# Side-chain swaps in a nanobody against an ArsC family reductase

The site on this ArsC family reductase, from a Gammaproteobacteria bacterium, poses a problem of mixed chemistry. Its largely helical surface sets methionine, leucine and valine beside acidic and basic side chains and exposed backbone groups. A binder has to cover the nonpolar parts without stranding the polar ones.

Target sequence: MLTIYGIPNCDTCRKARKWLEQNSVQHQFHDVRVDGLDIETLTRWADRSDWKELLNTRSLTWRKIPQADREDIAMGSAISLMLMQPTLIKRPILECEEFIAIGFTPEQYEKLIG

Starting nanobody: QVQLQESGGGLEQAGDSLRLSCAASGLTVSDSNSGWFRQAPGKEREFVAYISARSGKTYYTNSVKGRFTISRDNAKNTVYLQMNSLKPEDTAVYYCARTEYDEDSEDGVSTLYWGQGTQVTVSS

Predicted starting complex, target first:
């Protein structure tokens, strides 16, 4: 089963969901802000990719974190922040047994699914 | 101004129960992700449990599943951690954490607040 994680009113998430719908790709949507995330899910994502690639360091949430708390952040601390503040996670995350995709471009989804 | 105060820590024996409380001012508990983390000497602070702001879904680290329960009381603006079947491995300083969301942001900008911590010690 293919799951897309994100926030419904995020522009990039809307584009990804529209692409999947237009290409008749069966999927489920998980709203990370409403329902949160299991730490096992975040840990799985970190294992399947580089945990640094999950962090949205361009987000307003990230910029509001004091520099002392961001500087030289370790994996465990980063996972804890992403768990409590899901908007620190790059969106959308597309996951199935075969792959994980961070972010969205039509070209990326075409290569993985197409 | 957001302030978080933990209470309820202490010295217990293995197998005992203890309830931690986290009272907040400046935030409504139902509007915030609320969580508990712990830090044992010489270790990183680790996730224990949290309850999501909107749906109230609860999540736990594996080592506490079935023993610990997070809950909230909106009338008291307080979050609890009920710790049953305590083990010496649960010995740590326990920290309350809460997330405040900025409703006006498209990105859902948020701020994470921490309490001062409360010591839990479990002897064998």
């Amino acid at each position: 089963m293919l799951t897309i994680y994100g926030i419904p009113n995020c522009d990039t998430c809307r584009k990804a969901r529209k692409w999947l719908e237009q290409n008749s790709v069966q999927h489920q949507f998980h709203d990370v802000r409403v329902d949160g995330l299991d730490i096992e899910t975040l840990t799985r994502w970190a294992d399947r990719s580089d945990w640094k690639e999950l962090l949205n360091t361009r987000s307003l949430t990230w910029r509001k974190i004091p520099q002392a708390d961001r500087e030289d952040i370790a994996m465990g601390s980063a996972i804890s922040l992403m768990l409590m503040q899901p908007t620190l996670i790059k969106r959308p995350i597309l996951e199935c047994e075969e792959f994980i995709a961070i972010g969205f471009t039509p070209e990326q989804y075409e290569k993985l699914i197409g | 101004q957001v302030q978080l105060q933990e209470s309820g820590g202490g010295l217990e024996q293995a197998g005992d129960s203890l309830r931690l409380s986290c009272a907040a001012s400046g935030l409504t508990v139902s509007d915030s992700n609320s969580g508990w983390f712990r830090q044992a000497p010489g270790k990183e602070r680790e996730f224990v449990a949290y309850i999501s702001a909107r749906s109230g879904k609860t999540y736990y680290t594996n080592s506490v599943k079935g023993r610990f329960t997070i809950s909230r009381d909106n009338a008291k603006n307080t979050v609890y951690l009920q710790m049953n079947s305590l083990k010496p491995e649960d010995t740590a300083v326990y920290y309350c954490a809460r997330t405040e969301y900025d409703e006006d942001s498209e990105d859902g900008v948020s701020t994470l607040y921490w309490g001062q911590g409360t010591q839990v010690t479990v002897s064998s």

Every structure and effect reported here comes from a computer prediction, and none is measured. Numbering is sequential along each chain, with no antibody scheme. Each mutant is built on the reference, the best design so far, and replaces it only if computed binding goes up. All swaps are in the binder, and residues of the reductase are marked as the target's.

## 1. S52L+T99A+S105D

In CDR2, S52 only grazes target V34, D35 and G36. In CDR3, T99 hydrogen-bonds to the backbone of target M84, and S105 has no stable partner.

Computed binding goes up, and this mutant becomes the reference. L52 packs against target G36, A99 rests on target M84, and the D105 backbone bonds to target R33. Added nonpolar contact may outweigh the hydrogen bonds lost at binder positions 55 and 99.

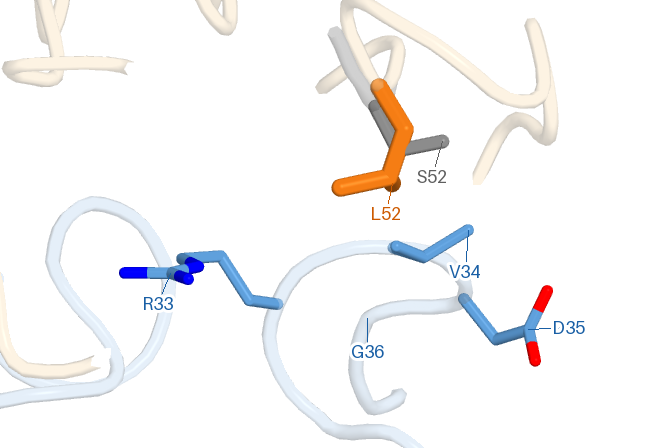
S52L beside target R33, V34, D35 and G36, with the old side chain gray, the new one orange and the target blue. Only one of the repeated predictions is pictured each time, with dashes for its possible hydrogen bonds; the text follows the consensus of the predictions, so the two can differ.

## 2. L52I+S55L+L112Y

L52 covers target G36, and its CDR2 neighbor S55 touches target V34 and bonds to its backbone. L112 in CDR3 lies against target M84 and Q85.

Computed binding goes down sharply. I52 keeps its contact, and Y112 adds bonds to the backbone of target L81 and Q85. L55 still touches target V34 but has no hydroxyl to bond with, a possible cost.

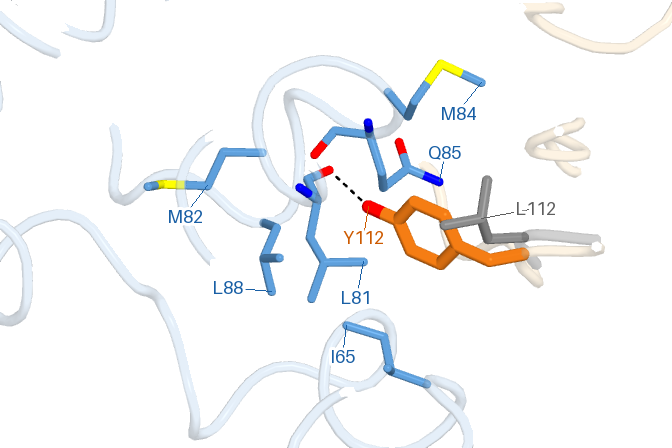
L112Y among target L81, M84 and Q85.

## 3. L52N+Y101H+S110Q

L52 sits on target G36. In CDR3, Y101 contacts target R33 and P86 and bonds to the target M84 backbone. S110 bonds through its backbone to target T61 and Q85, and through its hydroxyl to Q85.

The result is a large fall in computed binding. N52 hardly reaches the target, H101 retains only target R33, and Q110 shifts its side-chain bonding to target T87. Lost packing and the lost hydroxyl bond may both contribute.

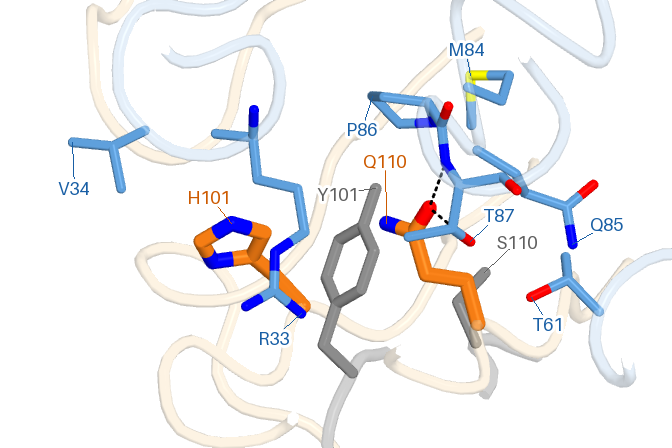
S110Q and Y101H with target R33, T61, Q85 and T87.

## 4. Y59W+G108Q

Y59 in CDR2 lies along target G36, L37 and D38 and bonds to the target D35 backbone. G108 in CDR3 skims target R33, T61 and T87.

Computed binding goes down steeply. Q108 bonds to target R33, and W59 keeps the packing but loses the hydrogen bond. Binder S55 and K57 also lose their polar links to target V34 and D35, suggesting that CDR2 is unsettled.

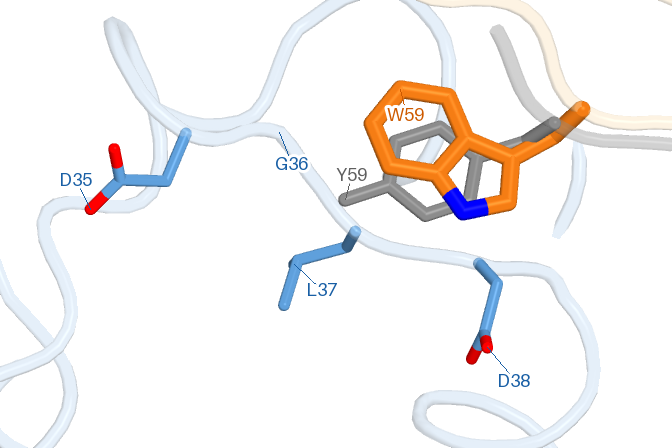
Y59W against target D35, G36, L37 and D38.

## 5. R54L+E106D

R54 in CDR2 has no lasting contact in the reference. E106 in CDR3 touches target N9 and bonds through its backbone to target R33.

Here computed binding goes up, making this the new reference. L54 packs on target V34, while D106 and D105 are left without steady partners. Leucine plausibly suits the exposed valine, and it removes a positive charge that lay near target R33 in the starting design.

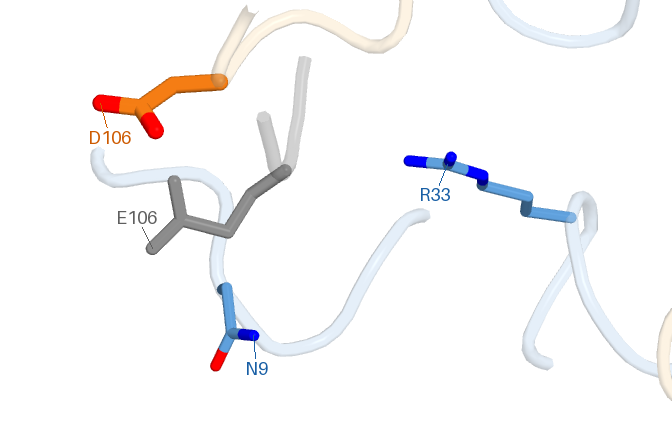
E106D near target N9 and R33.

## 6. K57H+D105N+S110G

K57 in CDR2 forms a salt bridge with target D35, D105 has no stable contact, and S110 bonds to target T61 and Q85.

Computed binding goes down by a wide margin. H57 loses the bridge, N105 brushes target L60, and G110 keeps only a backbone bond to target Q85. Binder T111 also releases target K64. New bonds from binder D106 and G108 apparently cannot offset these losses.

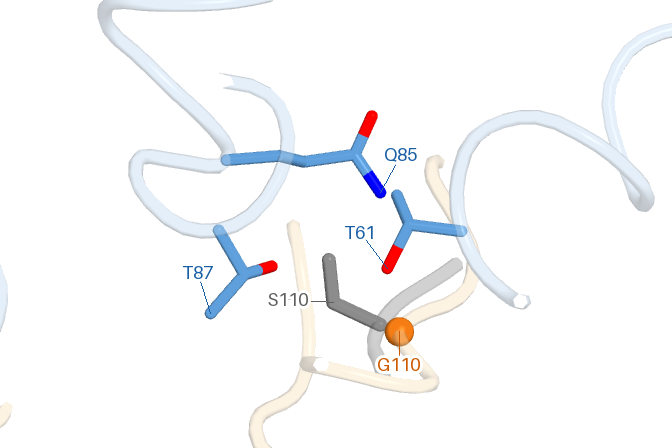
S110G with target T61, Q85 and T87.

## 7. A97L+A99G

At the base of CDR3, A97 lies at the edge of target M84 and A99 packs against it.

A large drop in computed binding follows, and the complex has no reliable predicted arrangement. Leucine may crowd the methionine or glycine may loosen the loop, but there are no contacts to confirm either.

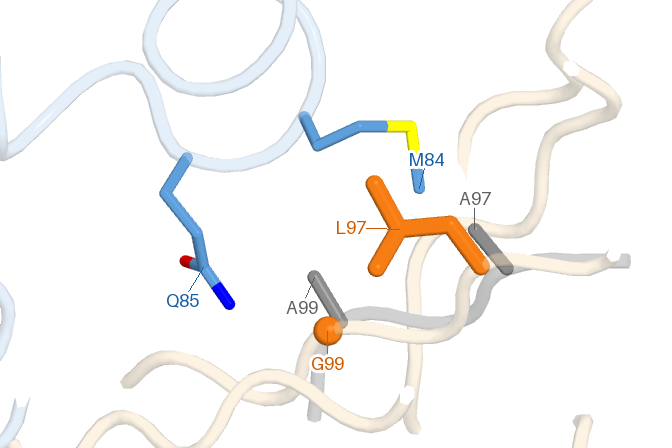
A99G and A97L beside target M84 and Q85.

## 8. L52I+S55T+K57R

These conservative CDR2 swaps replace L52 on target G36, S55 on target V34 and K57 on target D35.

Computed binding goes down strongly. All these contacts survive, and R57 adds a bond to the target D35 backbone, so the contacts do not explain the result.

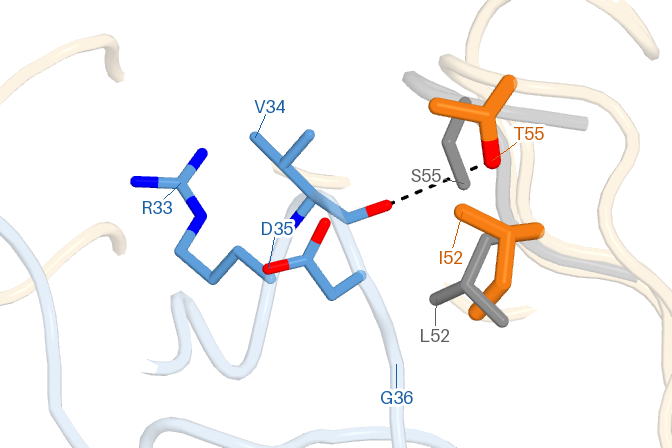
L52I and S55T along target V34, D35 and G36.

## 9. Y50I+Y101W

Y50 in CDR2 covers target L83 and M84 and bonds to the target L37 backbone. Y101 rests on target R33.

Computed binding goes down. W101 keeps target R33 and adds T87, while I50 touches only target M84. Isoleucine probably lacks the reach and hydroxyl needed to span both stretches of the target.

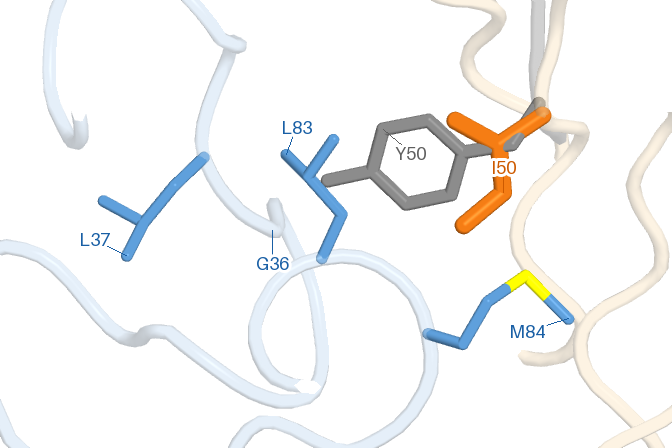
Y50I with target G36, L37, L83 and M84.

## 10. A99V+Y101D+V109S

In CDR3, A99 contacts target M84, Y101 contacts target R33, and V109 packs on target L60 and K64.

For this mutant, computed binding goes down heavily. V99 extends to target Q85, D101 forms a salt bridge with target R33, and S109 bonds to target K64. However, binder N33 loses its bond to the target M84 backbone, and CDR2 loses its packing on target V34. The new contacts may come at the expense of overall fit.

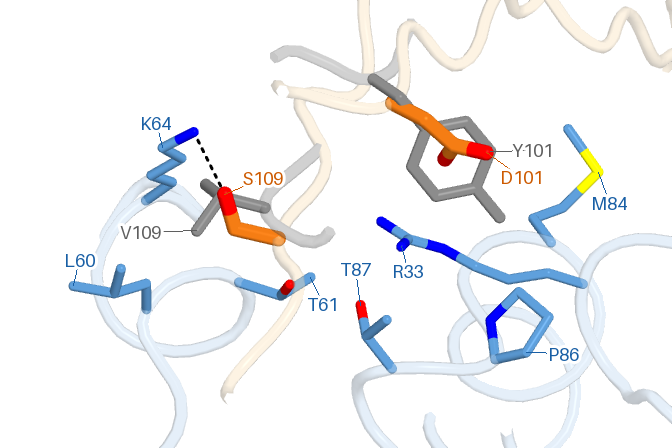
V109S and Y101D with target R33, L60 and K64.

## 11. L54S+G108D

L54 packs on target V34, and the G108 backbone bonds to target T87.

Computed binding goes down. D108 gains a salt bridge with target R91 and a backbone bond to target T61. S54 scarcely meets target V34, and binder S55 loses its hold there too. Uncovering the valine may cost more than the bridge returns.

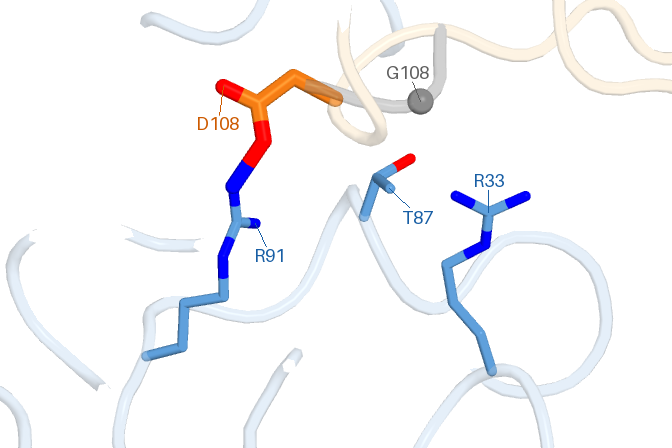
G108D near target R33, T87 and R91.

## 12. G35E+L52G+R98N

Binder G35 in CDR1 and R98 in CDR3 both border target M84, while L52 covers target G36.

The mutant falls far below the reference in computed binding and yields no dependable model of the complex. A charge beside the methionine and the loss of leucine's packing are possible causes.

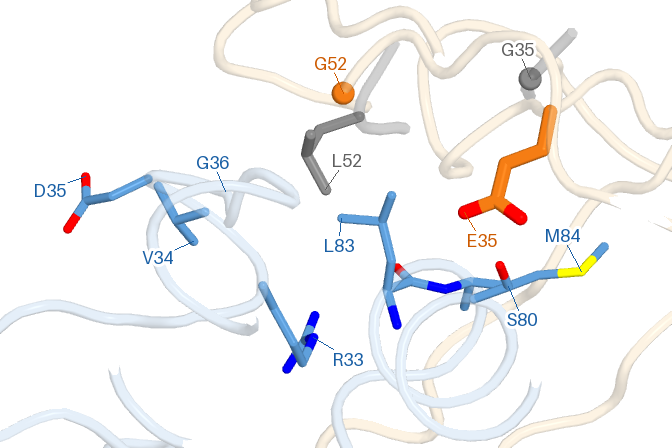
L52G and G35E with target V34, G36, L83 and M84.

## 13. L54T+S110I

L54 contacts target V34, and S110 bonds to target T61 and Q85.

Computed binding goes down markedly. T54 barely reaches target V34, and I110 packs on target Q85 and P86 but no longer bonds to Q85. Binder S55 and N33 lose their contacts, while framework E44 picks up target A74 and S77, suggesting a shifted, poorer fit.

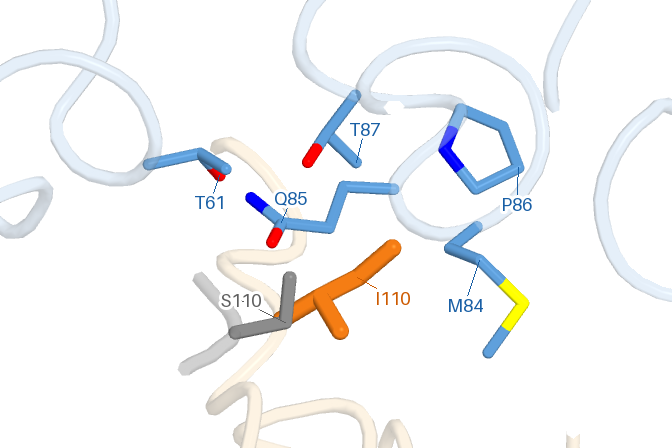
S110I among target T61, Q85, P86 and T87.

## 14. N33D+S55V+T111Y

Binder N33 in CDR1 bonds to the target M84 backbone, S55 to the target V34 backbone, and T111 in CDR3 to target K64.

The loss in computed binding is large. D33 only grazes target M84, V55 disengages, and Y111 touches target K64 without bonding. Binder K57 loses its salt bridge too. The broken polar links are a likely cause, as aspartate and valine side chains cannot donate to a backbone carbonyl.

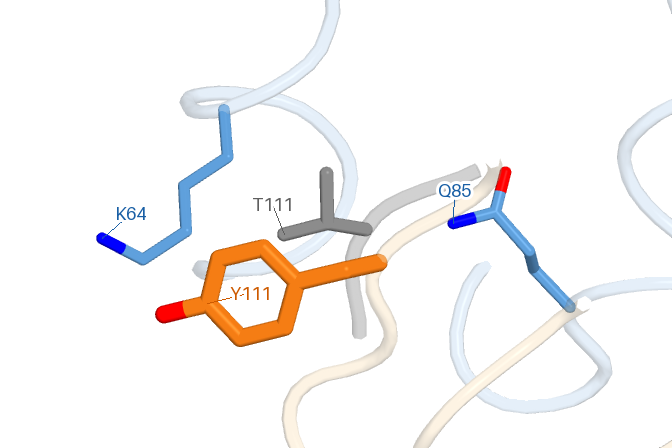
T111Y beside target K64 and Q85.

## 15. Y59H+T111S

Y59 spans target G36 to D38 and bonds to the target D35 backbone. T111 bonds to target K64.

Computed binding goes down. Both bonds persist and H59 adds one to target D38, but the smaller ring leaves target G36. That lost cover may matter, as may the loss of threonine's methyl group.

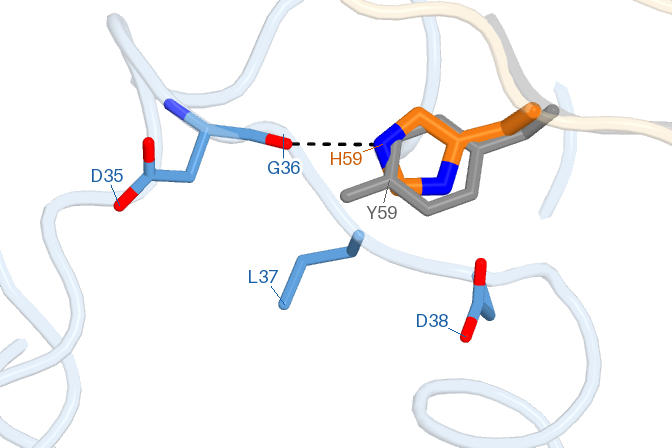
Y59H against target D35, G36, L37 and D38.

## 16. G35P+R98D+L112P

Binder G35 and R98 lie at the margin of target M84, and L112 packs on it.

Computed binding goes down drastically, with no trustworthy placement of the nanobody. The prolines may distort the backbone around the methionine, although the charge reversal could also contribute.

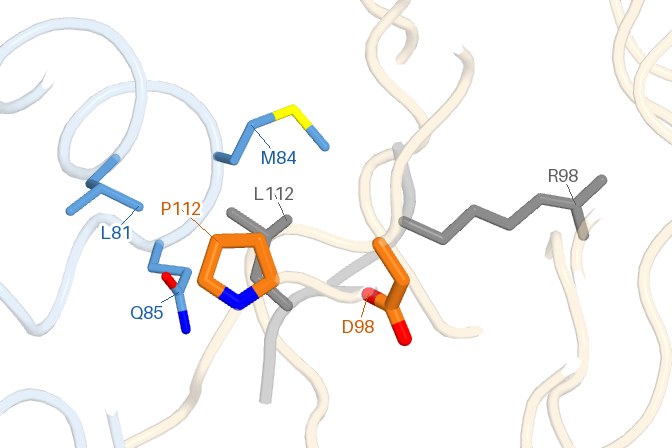
L112P and R98D, laid onto the earlier design's pose, with target L81, M84 and Q85.

## 17. V109L+S110G

V109 packs on target L60 and K64, and S110 bonds to target T61 and Q85.

Computed binding goes down substantially. L109 trades target K64 for T61, and G110 retains only its backbone bond to target Q85. Binder G108 and T111 lose their bonds as well, suggesting that this stretch of CDR3 works as a unit.

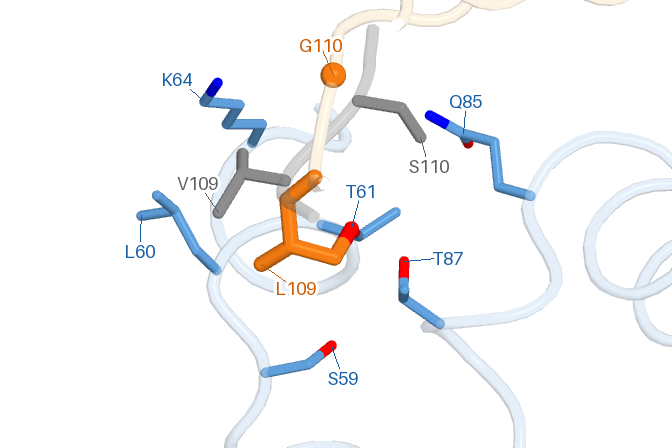
V109L and S110G with target L60, T61, K64 and Q85.

## The resulting design

Mutant 5 is the best overall. It carries S52L+R54L+T99A+S105D+E106D, has a confidently modelled interface, and exceeds the starting design in computed binding.

Final sequence: QVQLQESGGGLEQAGDSLRLSCAASGLTVSDSNSGWFRQAPGKEREFVAYILALSGKTYYTNSVKGRFTISRDNAKNTVYLQMNSLKPEDTAVYYCARAEYDEDDDDGVSTLYWGQGTQVTVSS

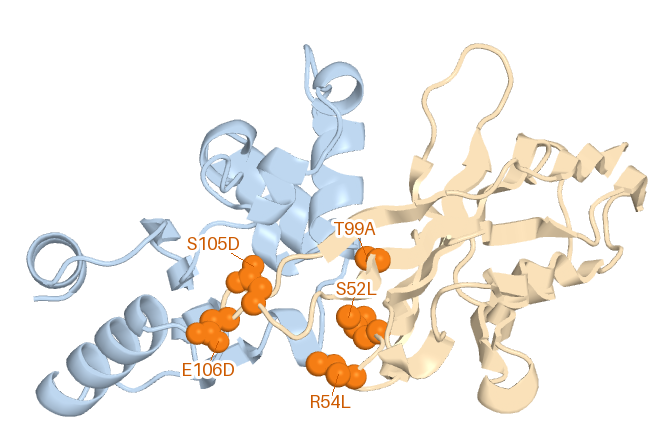
The whole final complex, with the target pale blue, the binder pale orange and side chains that differ from the start as orange spheres.

## What this target wants from a binder

Because every mutant combines swaps, preferences at individual positions are inferences. The predictions favor a nonpolar surround for target M84, supplied by binder F37, Y50, A99 and L112, with binder N33 bonding to its backbone. Framework F47 extends this cover to target I39 and L83.

Along target V34 to D38, they favor leucines at binder positions 52 and 54, serine at 55, lysine at 57 opposite target D35, and tyrosines at 50 and 59, which combine packing with bonds to the target backbone. Binder N62 and K65 pair with target E40.

In CDR3, they favor Y101 on target R33, D107 opposite target R91, and a compact run of G108, V109, S110 and T111 against target L60, T61, K64, Q85 and T87. Every replacement of S110 loses its side-chain bond to target Q85 and accompanies a large drop in computed binding.

The predictions argue against added bulk, charge or proline around target M84, small polar residues at binder positions 52 and 54, and new salt bridges or hydrogen bonds gained at the cost of existing packing.